The target is a Brix domain-containing ribosomal biogenesis protein from Euryarchaeota.

Target sequence: MTLVTTSRRSTLATRSIAKDLAFATGAGYLSRGKHGLREISDEHDLFIVFEQQRAGILMTLYREGEPCLMRIIKKHDTGVREGHLYRGIRTSDHELGGILEGTCTVDYLDHNDLVLAFDGPQKRCMTLILGRVLDDA

Starting minibinder sequence: MKRVLKLSEDTEFVATVNILQVHVKVKHKGKRQIAAIPQPDPENGKIEKEVVEEAKKELEGIFKDFKLPEEEYQKALKFLDEVIKEFEQ

Predicted structure:
């Protein structure tokens, strides 16, 4: 089962994004508190960590314990959903969508920016604008 | 930058180093543990000493948890130093 969590020193905004993504995708949510990544990696083939950084909130997807996708959340917008709850994600990010297709419904958007949209509980809806992080290692 | 070291038939060490983090993974007998140490300044071309020291501390914990030989831990430390040096070139 997929797990979503944050770094230990997360902001309220970072935790809110992580919780709503877990809700939308049917993933588990782990409050980090005292938990380290060592305990998480063996129990979850896919997990997602959100971490506040200077450039924005970093979203890292891990597969089999290794980072497989990294994105900076440049902007996030929380709104009120007017329609029915949508389970899954909507995204223009085909790399992200491809990874998540195995865990939840993915609808692809046609958009100039990398967008990730999903519904949270209590009529919340969230839209993230993502930036690519170049892996120049 | 990802580099793999086979420590034994049952044990593999993977180091992944980039501008955002130093990531270490040990796979032992079908189980895995990891640590990811974020870089405080991703625009720096060097891995900060504090990041390297924390990565090594986490790696020590992983080797202790798996009860792996000290010799293999020392090989992994040397390998991590080499990967970091290669990244900084």
């Amino acid at each position: 089962m997929t797990l979503v969590t944050t770094s230990r020193r997360s902001t309220l905004a970072t935790r809110s994004i992580a919780k709503d993504l877990a809700f939308a995708t049917g993933a588990g949510y782990l409050s980090r508190g005292k938990h380290g990544l060592r305990e998480i990696s063996d129990e979850h083939d896919l997990f997602i960590v959100f971490e506040q950084q200077r450039a924005g909130i970093l979203m890292t997807l891990y597969r089999e314990g290794e980072p497989c996708l990294m994105r900076i959340i440049k902007k996030h917008d929380t709104g009120v959903r007017e329609g029915h709850l949508y389970r899954g994600i909507r995204t223009s990010d085909h790399e992200l969508g491809g990874i998540l297709e195995g865990t939840c419904t993915v609808d692809y958007l046609d958009h100039n920016d990398l967008v990730l949209a999903f519904d949270g509980p209590q009529k919340r809806c969230m839209t993230l604008i993502l930036g690519r992080v170049l892996d120049d290692a | 930058m990802k580099r793999v070291l086979k420590l034994s038939e049952d044990t593999e060490f993977v180091a992944t180093v980039n501008i955002l983090q130093v990531h270490v993974k040990v796979k032992h007998k079908g189980k895995r543990q990891i640590a990811a140490i974020p870089q405080p300044d991703p625009e720096n071309g060097k891995i900060e000493k504090e990041v390297v020291e924390e990565a090594k501390k986490e790696l020590e914990g992983i080797f202790k948890d798996f009860k792996l030989p000290e010799e293999e831990y020392q090989k992994a430390l040397k390998f991590l130093d080499e990967v970091i040096k290669e990244f900084e070139q």

All structures and outcomes described here are computed predictions, and none has been confirmed by experiment.

The first variant, Q33F+A36V, ranks far worse than the starting design. Both changes fall in the binder's fourth strand, where Gln33 rests against target Arg38 and Ala36 only grazes target Leu37 and Tyr62. The larger side chains may crowd the interface, but the variant cannot be placed reliably on the target, so the cause is uncertain. The starting design remains the baseline.

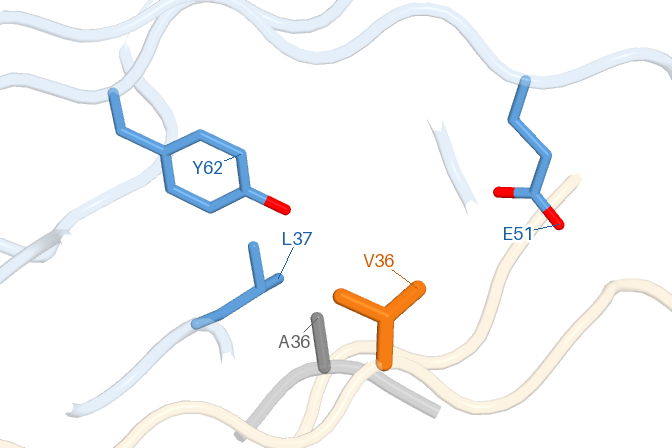
A36V is shown near target Leu37, Glu51 and Tyr62, with the old side chain gray, the new one orange and target residues blue. Throughout, dashed lines are the polar contacts of just the one model drawn; only those that persist from model to model count as bonds in the text.

H23F+E58Y comes out behind in the prediction. Binder His23, in the third strand, lies against target Tyr62 and Pro67 and hydrogen-bonds to the backbone of Gly65, while Glu58, on the binder's helix, hardly reaches target Arg38. Phenylalanine keeps a ring but cannot make that hydrogen bond, which may contribute. No dependable complex emerges, and neither change is kept.

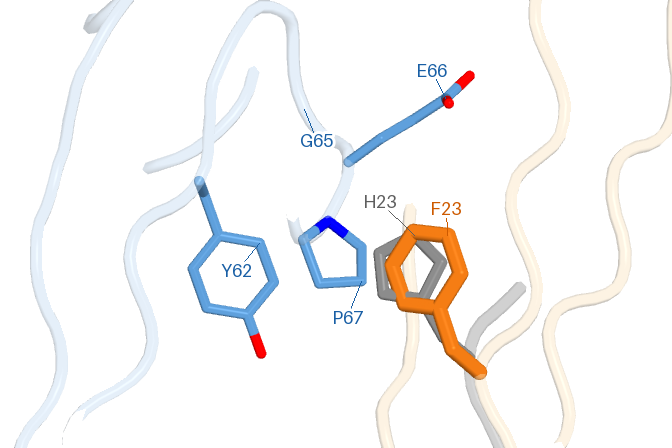
H23F is shown with target Tyr62, Gly65, Glu66 and Pro67.

With H23F+I34A, predicted affinity falls sharply. Besides losing the polar ring at 23, the binder gives up Ile34, a fourth-strand residue nestled among target Leu37, Ser41, Phe47, Tyr62 and Gly65. Alanine would probably leave this largely hydrophobic patch underfilled, although the placement is too uncertain to show it. The baseline stands.

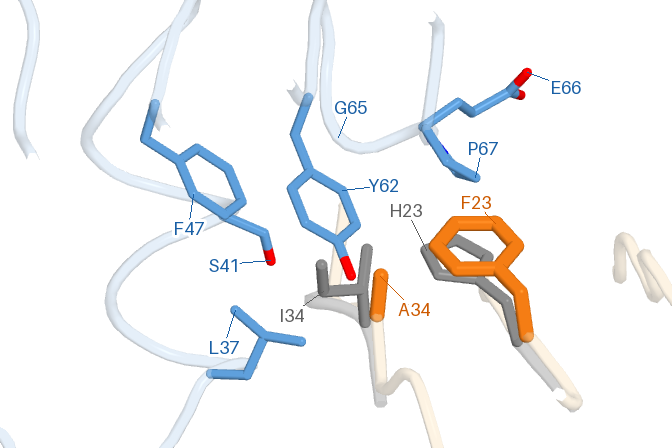
I34A and H23F are shown with target Leu37, Ser41, Phe47, Tyr62, Gly65, Glu66 and Pro67.

K31H+P38K ranks better and becomes the baseline. In the binder's fourth strand, Lys31 scarcely meets target Asp42, whereas His31 sits against it and forms a hydrogen bond. Pro38 merely touches target Glu51, whereas Lys38 adds a salt bridge. Both new residues give an acidic group a partner, so either could account for the gain.

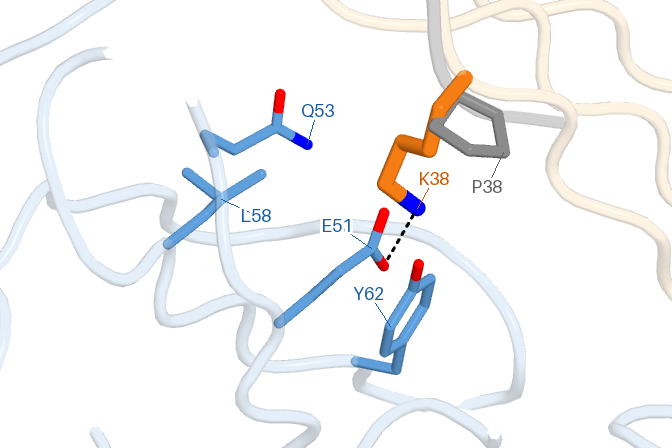
P38K is shown with target Glu51, Gln53, Leu58 and Tyr62.

Predicted binding is improved by T16I+Q33K, and both changes are carried forward. In the binder's second strand, Thr16 touches target Pro67, and the larger, less polar Ile16 reaches Glu66 as well. Binder Lys33 leans on target Arg38 just as glutamine does. The visible gain is at 16, though the two effects are not separated.

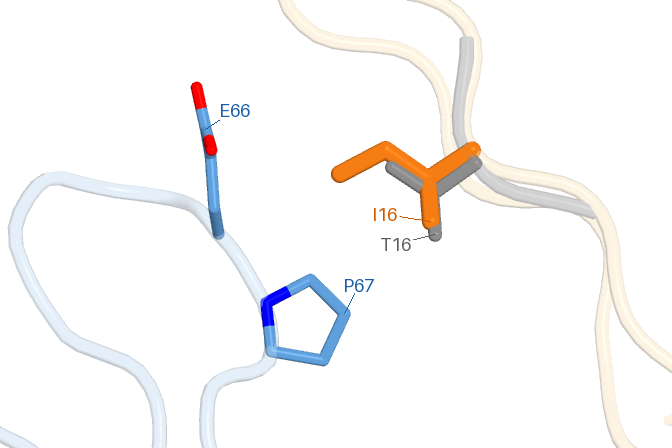
T16I is shown with target Glu66 and Pro67.

R32L alone has a strongly negative predicted effect. Binder Arg32, in the fourth strand, forms a salt bridge with target Asp45, hydrogen-bonds to the backbones of Ser41 and His44, and lies along Ser41 and Glu64. Its own backbone bonds to Ser41 and Asp42. Leucine has neither the charge nor the side-chain donors, which plausibly explains why no reliable complex is found. Arg32 stays.

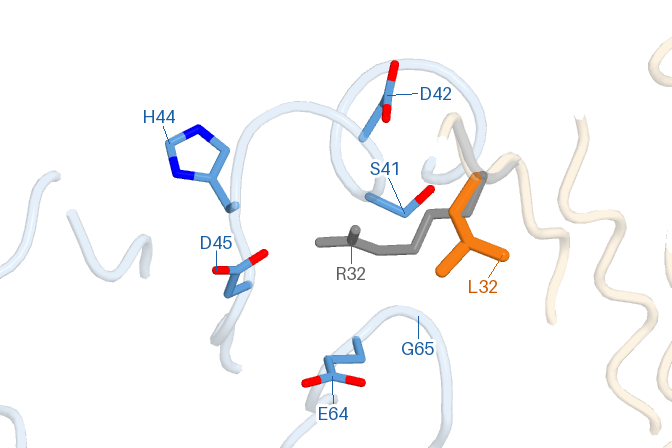
R32L is overlaid on the earlier design's pose, with target Ser41, Asp42, His44, Asp45, Glu64 and Gly65.

Q21L leaves predicted binding essentially unchanged. Glutamine and leucine both contact target Met70 from the binder's third strand. Elsewhere, binder Ala36 settles against target Tyr62, while Asn18 and Leu20 lose touch with target Leu134. Extra hydrophobicity brings no evident net benefit, and the change is not adopted.

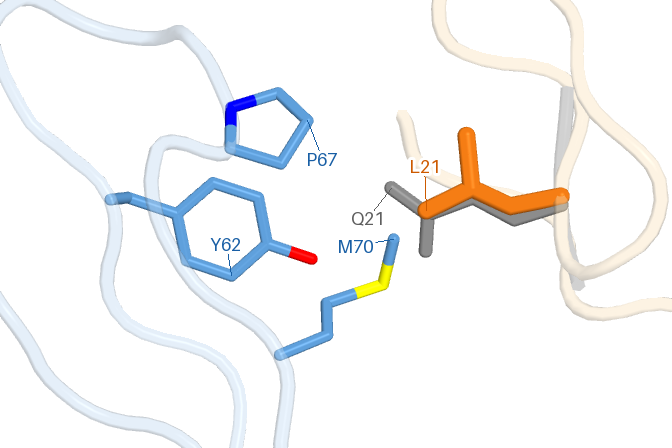
Q21L is shown with target Tyr62, Pro67 and Met70.

L20A+K33Q+P40F comes out ahead in the prediction. In one binder loop, Leu20 touches target Met70, Val133 and Leu134, and Ala20 keeps only Met70. In another, Phe40 lies against target Gln53 and Arg54, where proline barely reaches Arg54. Position 33 returns to glutamine, still beside target Arg38. Binder Lys38 also gains a hydrogen bond to target Tyr62 and contact with Met70. The smaller residue at 20 may let the binder seat differently, or the new contacts at 40 may outweigh those lost. All three changes enter the baseline.

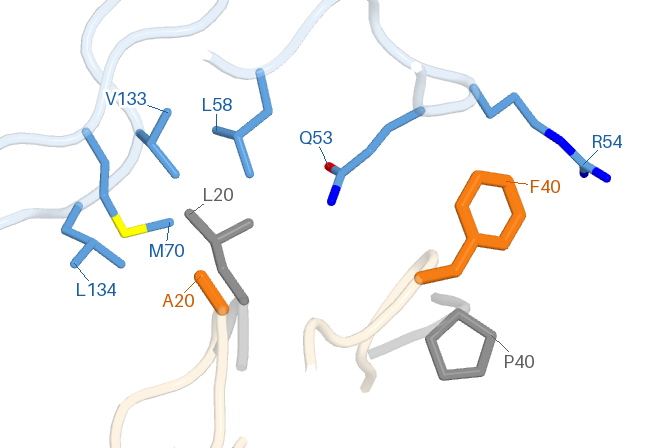
L20A and P40F are shown with target Gln53, Arg54, Leu58, Met70, Val133 and Leu134.

R32I ranks far worse and is discarded. Like leucine, isoleucine cannot replace the binder arginine's salt bridge to target Asp45 or its side-chain hydrogen bonds, and the placement again becomes unreliable. Branched residues generally suit strands, but this site appears to need a long polar side chain.

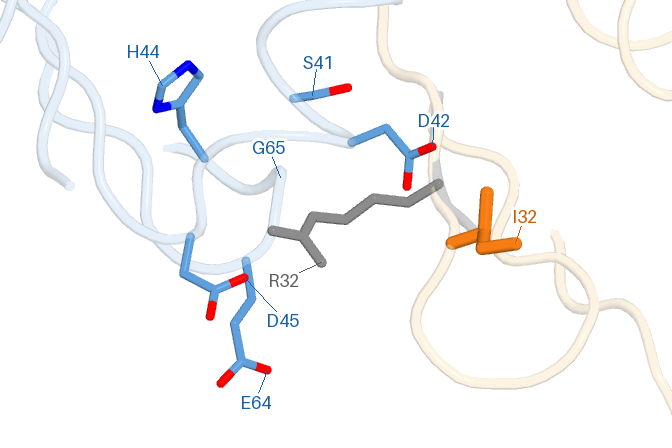
R32I is overlaid on the earlier design's pose, with target Ser41, Asp42, His44, Asp45, Glu64 and Gly65.

Predicted affinity drops steeply with I16E+R32K, which is also rejected. Binder Glu16 would put a negative charge where isoleucine lies against target Glu66 and Pro67. Lys32 keeps its positive charge but lacks arginine's broad guanidinium group, which can bond in several directions at once. Either could be responsible, and there is no trustworthy structure to distinguish them.

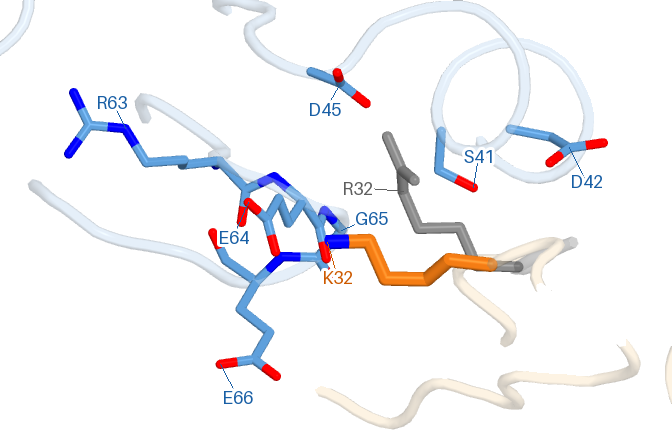
R32K is overlaid on the earlier design's pose, with target Ser41, Asp42, Asp45, Arg63, Glu64, Gly65 and Glu66.

For A20F+H31K, the predicted effect is strongly negative. Binder Phe20 touches target Val133 instead of Met70, and restoring Lys31 forfeits the histidine's hydrogen bond to target Asp42. The binder also loses the bond from Arg32's backbone to target Ser41, along with Ala36's contact with Tyr62 and Lys38's with Met70. These scattered losses suggest poorer seating, so the baseline retains Ala20 and His31.

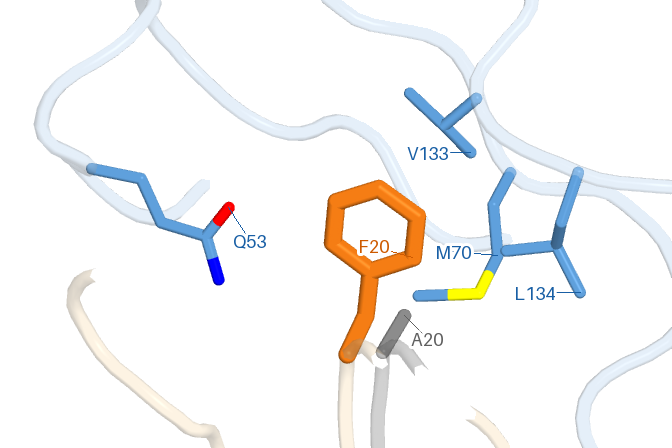
A20F is shown with target Gln53, Met70, Val133 and Leu134.

Q21N+I62V falls far behind in the prediction. Each change shortens a binder side chain by one carbon: Gln21 touches target Pro67 in this baseline, and Ile62, on the helix, supports target Arg38. Reduced reach may matter, but those contacts do not readily explain why the whole placement becomes doubtful. Both original residues stay.

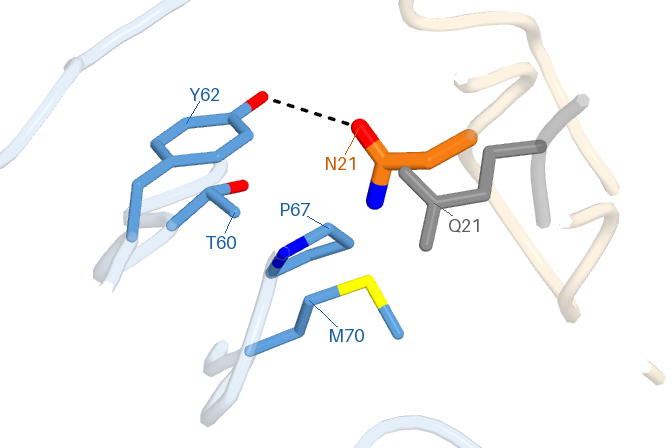
Q21N is shown with target Thr60, Tyr62, Pro67 and Met70.

Predicted binding is greatly reduced by H23L+G61Q. Binder Leu23 only brushes target Gly65 and Pro67, without the histidine's hydrogen bond or its contact with Tyr62. On the helix, Gly61 grazes target Arg38, and glutamine finds no steady partner. The binder shifts, forming some new contacts but breaking the bond from His31 to target Asp42. Every replacement of His23 so far ranks worse, though always with a second change. The baseline is unaltered.

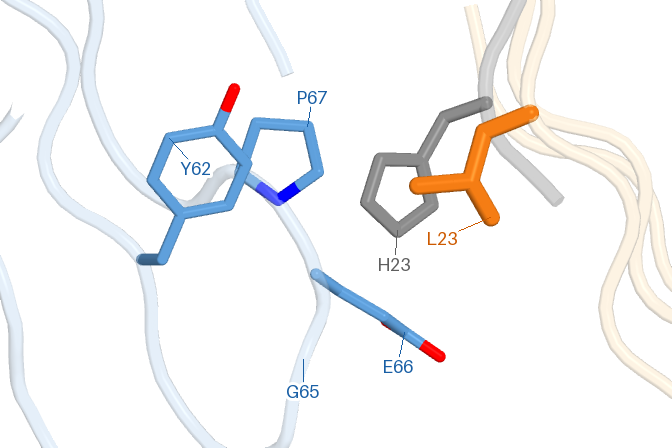
H23L is shown with target Tyr62, Gly65, Glu66 and Pro67.

K25R+K38R+F40Y ranks much worse and is set aside. In the binder's third strand, Arg25 reproduces lysine's salt bridge to target Glu66 and its bond to the Glu64 backbone. Binder Arg38 still pairs with target Glu51 and bonds to Tyr62, but it leaves Met70 and approaches the like-charged target Arg32. Binder Tyr40 moves from lying against target Gln53 and Arg54 to touching Ala55, Ile72 and Val133, and binder Asp65 comes near target Glu39. Charge repulsion may outweigh the new contacts, including backbone bonds to target Gln53.

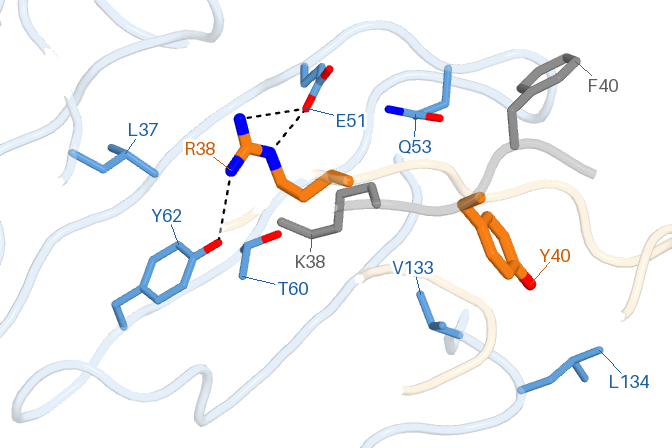
K38R and F40Y are shown with target Leu37, Glu51, Gln53, Thr60, Tyr62, Val133 and Leu134.

With I62F, predicted affinity falls a long way, and the change is dropped. Binder Ile62 lies against target Arg38, and with phenylalanine no convincing complex forms. An aromatic ring can stack on arginine, but here it may be too bulky for the interface or for the packing of the binder's own helix.

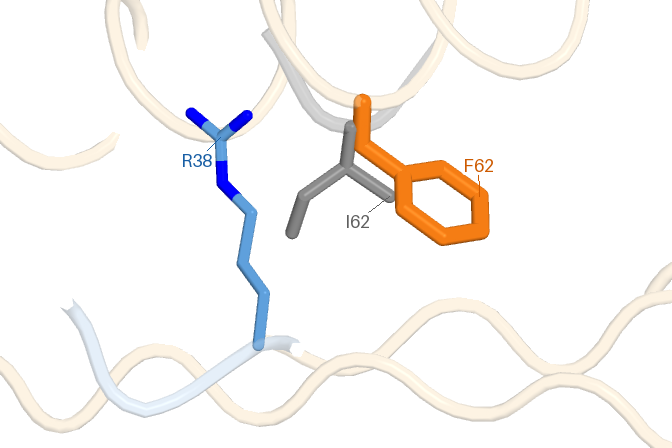
I62F is overlaid on the earlier design's pose, with target Arg38.

F40E has a positive predicted effect and gives a new baseline. Binder Glu40 preserves the phenylalanine's contacts with target Gln53 and Arg54 and adds a hydrogen bond to the Arg54 backbone. As the only change, it can take the credit. An acidic hydrogen-bond acceptor appears to suit this polar, positively charged spot better than a hydrophobic ring.

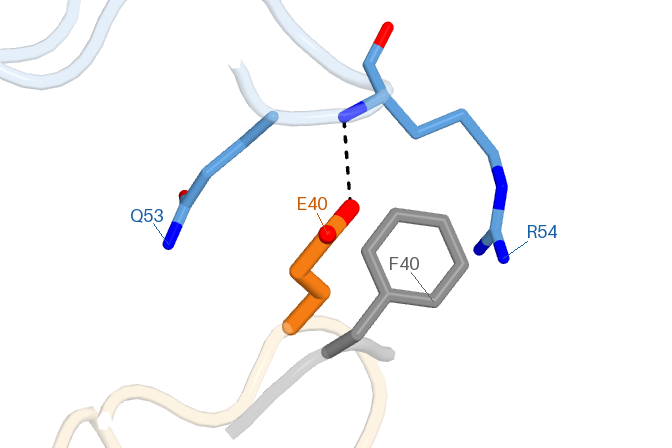
F40E is shown with target Gln53 and Arg54.

Q33M+K38E+E40Q comes out far behind in the prediction and is not kept. Binder Met33 maintains the contact with target Arg38. Binder Glu38, however, turns the salt bridge with target Glu51 into a meeting of like charges and loses Leu58, Tyr62 and Met70. Neutral Gln40 gives up its hydrogen bond and scarcely touches target Arg54. Lost charge complementarity at 38 and 40 is the likely explanation.

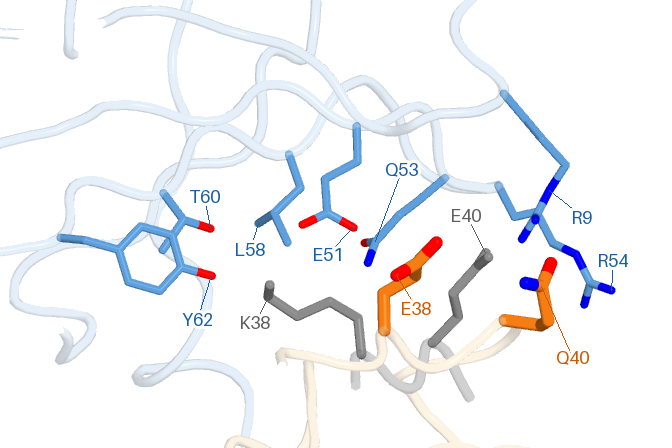
K38E and E40Q are shown with target Arg9, Glu51, Gln53, Arg54, Leu58, Thr60 and Tyr62.

The best design overall carries T16I+L20A+K31H+P38K+P40E. It ranks far better than the start, and its interface is predicted with confidence.

Final sequence: MKRVLKLSEDTEFVAIVNIAQVHVKVKHKGHRQIAAIKQEDPENGKIEKEVVEEAKKELEGIFKDFKLPEEEYQKALKFLDEVIKEFEQ

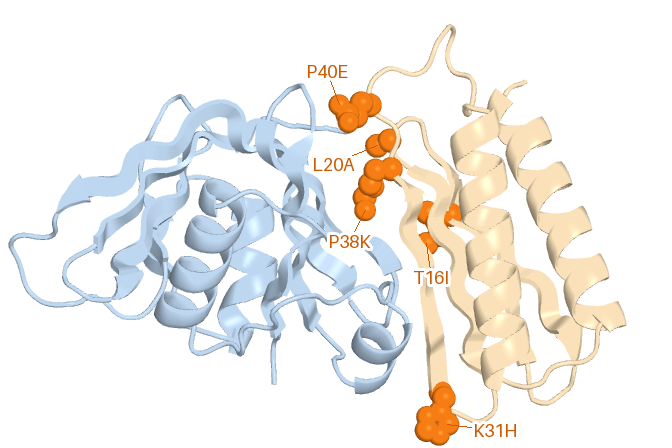
The whole final complex is shown with the target pale blue, the binder pale orange and side chains that differ from the start as orange spheres.

The predictions favor a binder whose fourth strand matches the target's charges. Arg32 facing target Asp45 has the firmest support, with His31 bonding to target Asp42 and Lys38 pairing with target Glu51. In the following loop, the binder's acidic Glu40 and Asp41 engage target Arg54. On the helix, binder Glu58 and Asp65 form salt bridges with target Arg38, while Ile62 lies against it.

Around target Tyr62 and the stretch from Glu64 to Met70, the favored binder residues are hydrophobic Ile16 and Ile34, small Ala20 and Ala36, a hydrogen-bonding ring at His23, and Lys2 and Lys25 opposite target Glu66. Most of these preferences rest on combined changes or modelled contacts, so they are less certain. The predictions argue most directly against aliphatic residues at binder position 32 and phenylalanine at 62, and more tentatively against replacing His23, shrinking Ile34 or bringing like charges together at the interface.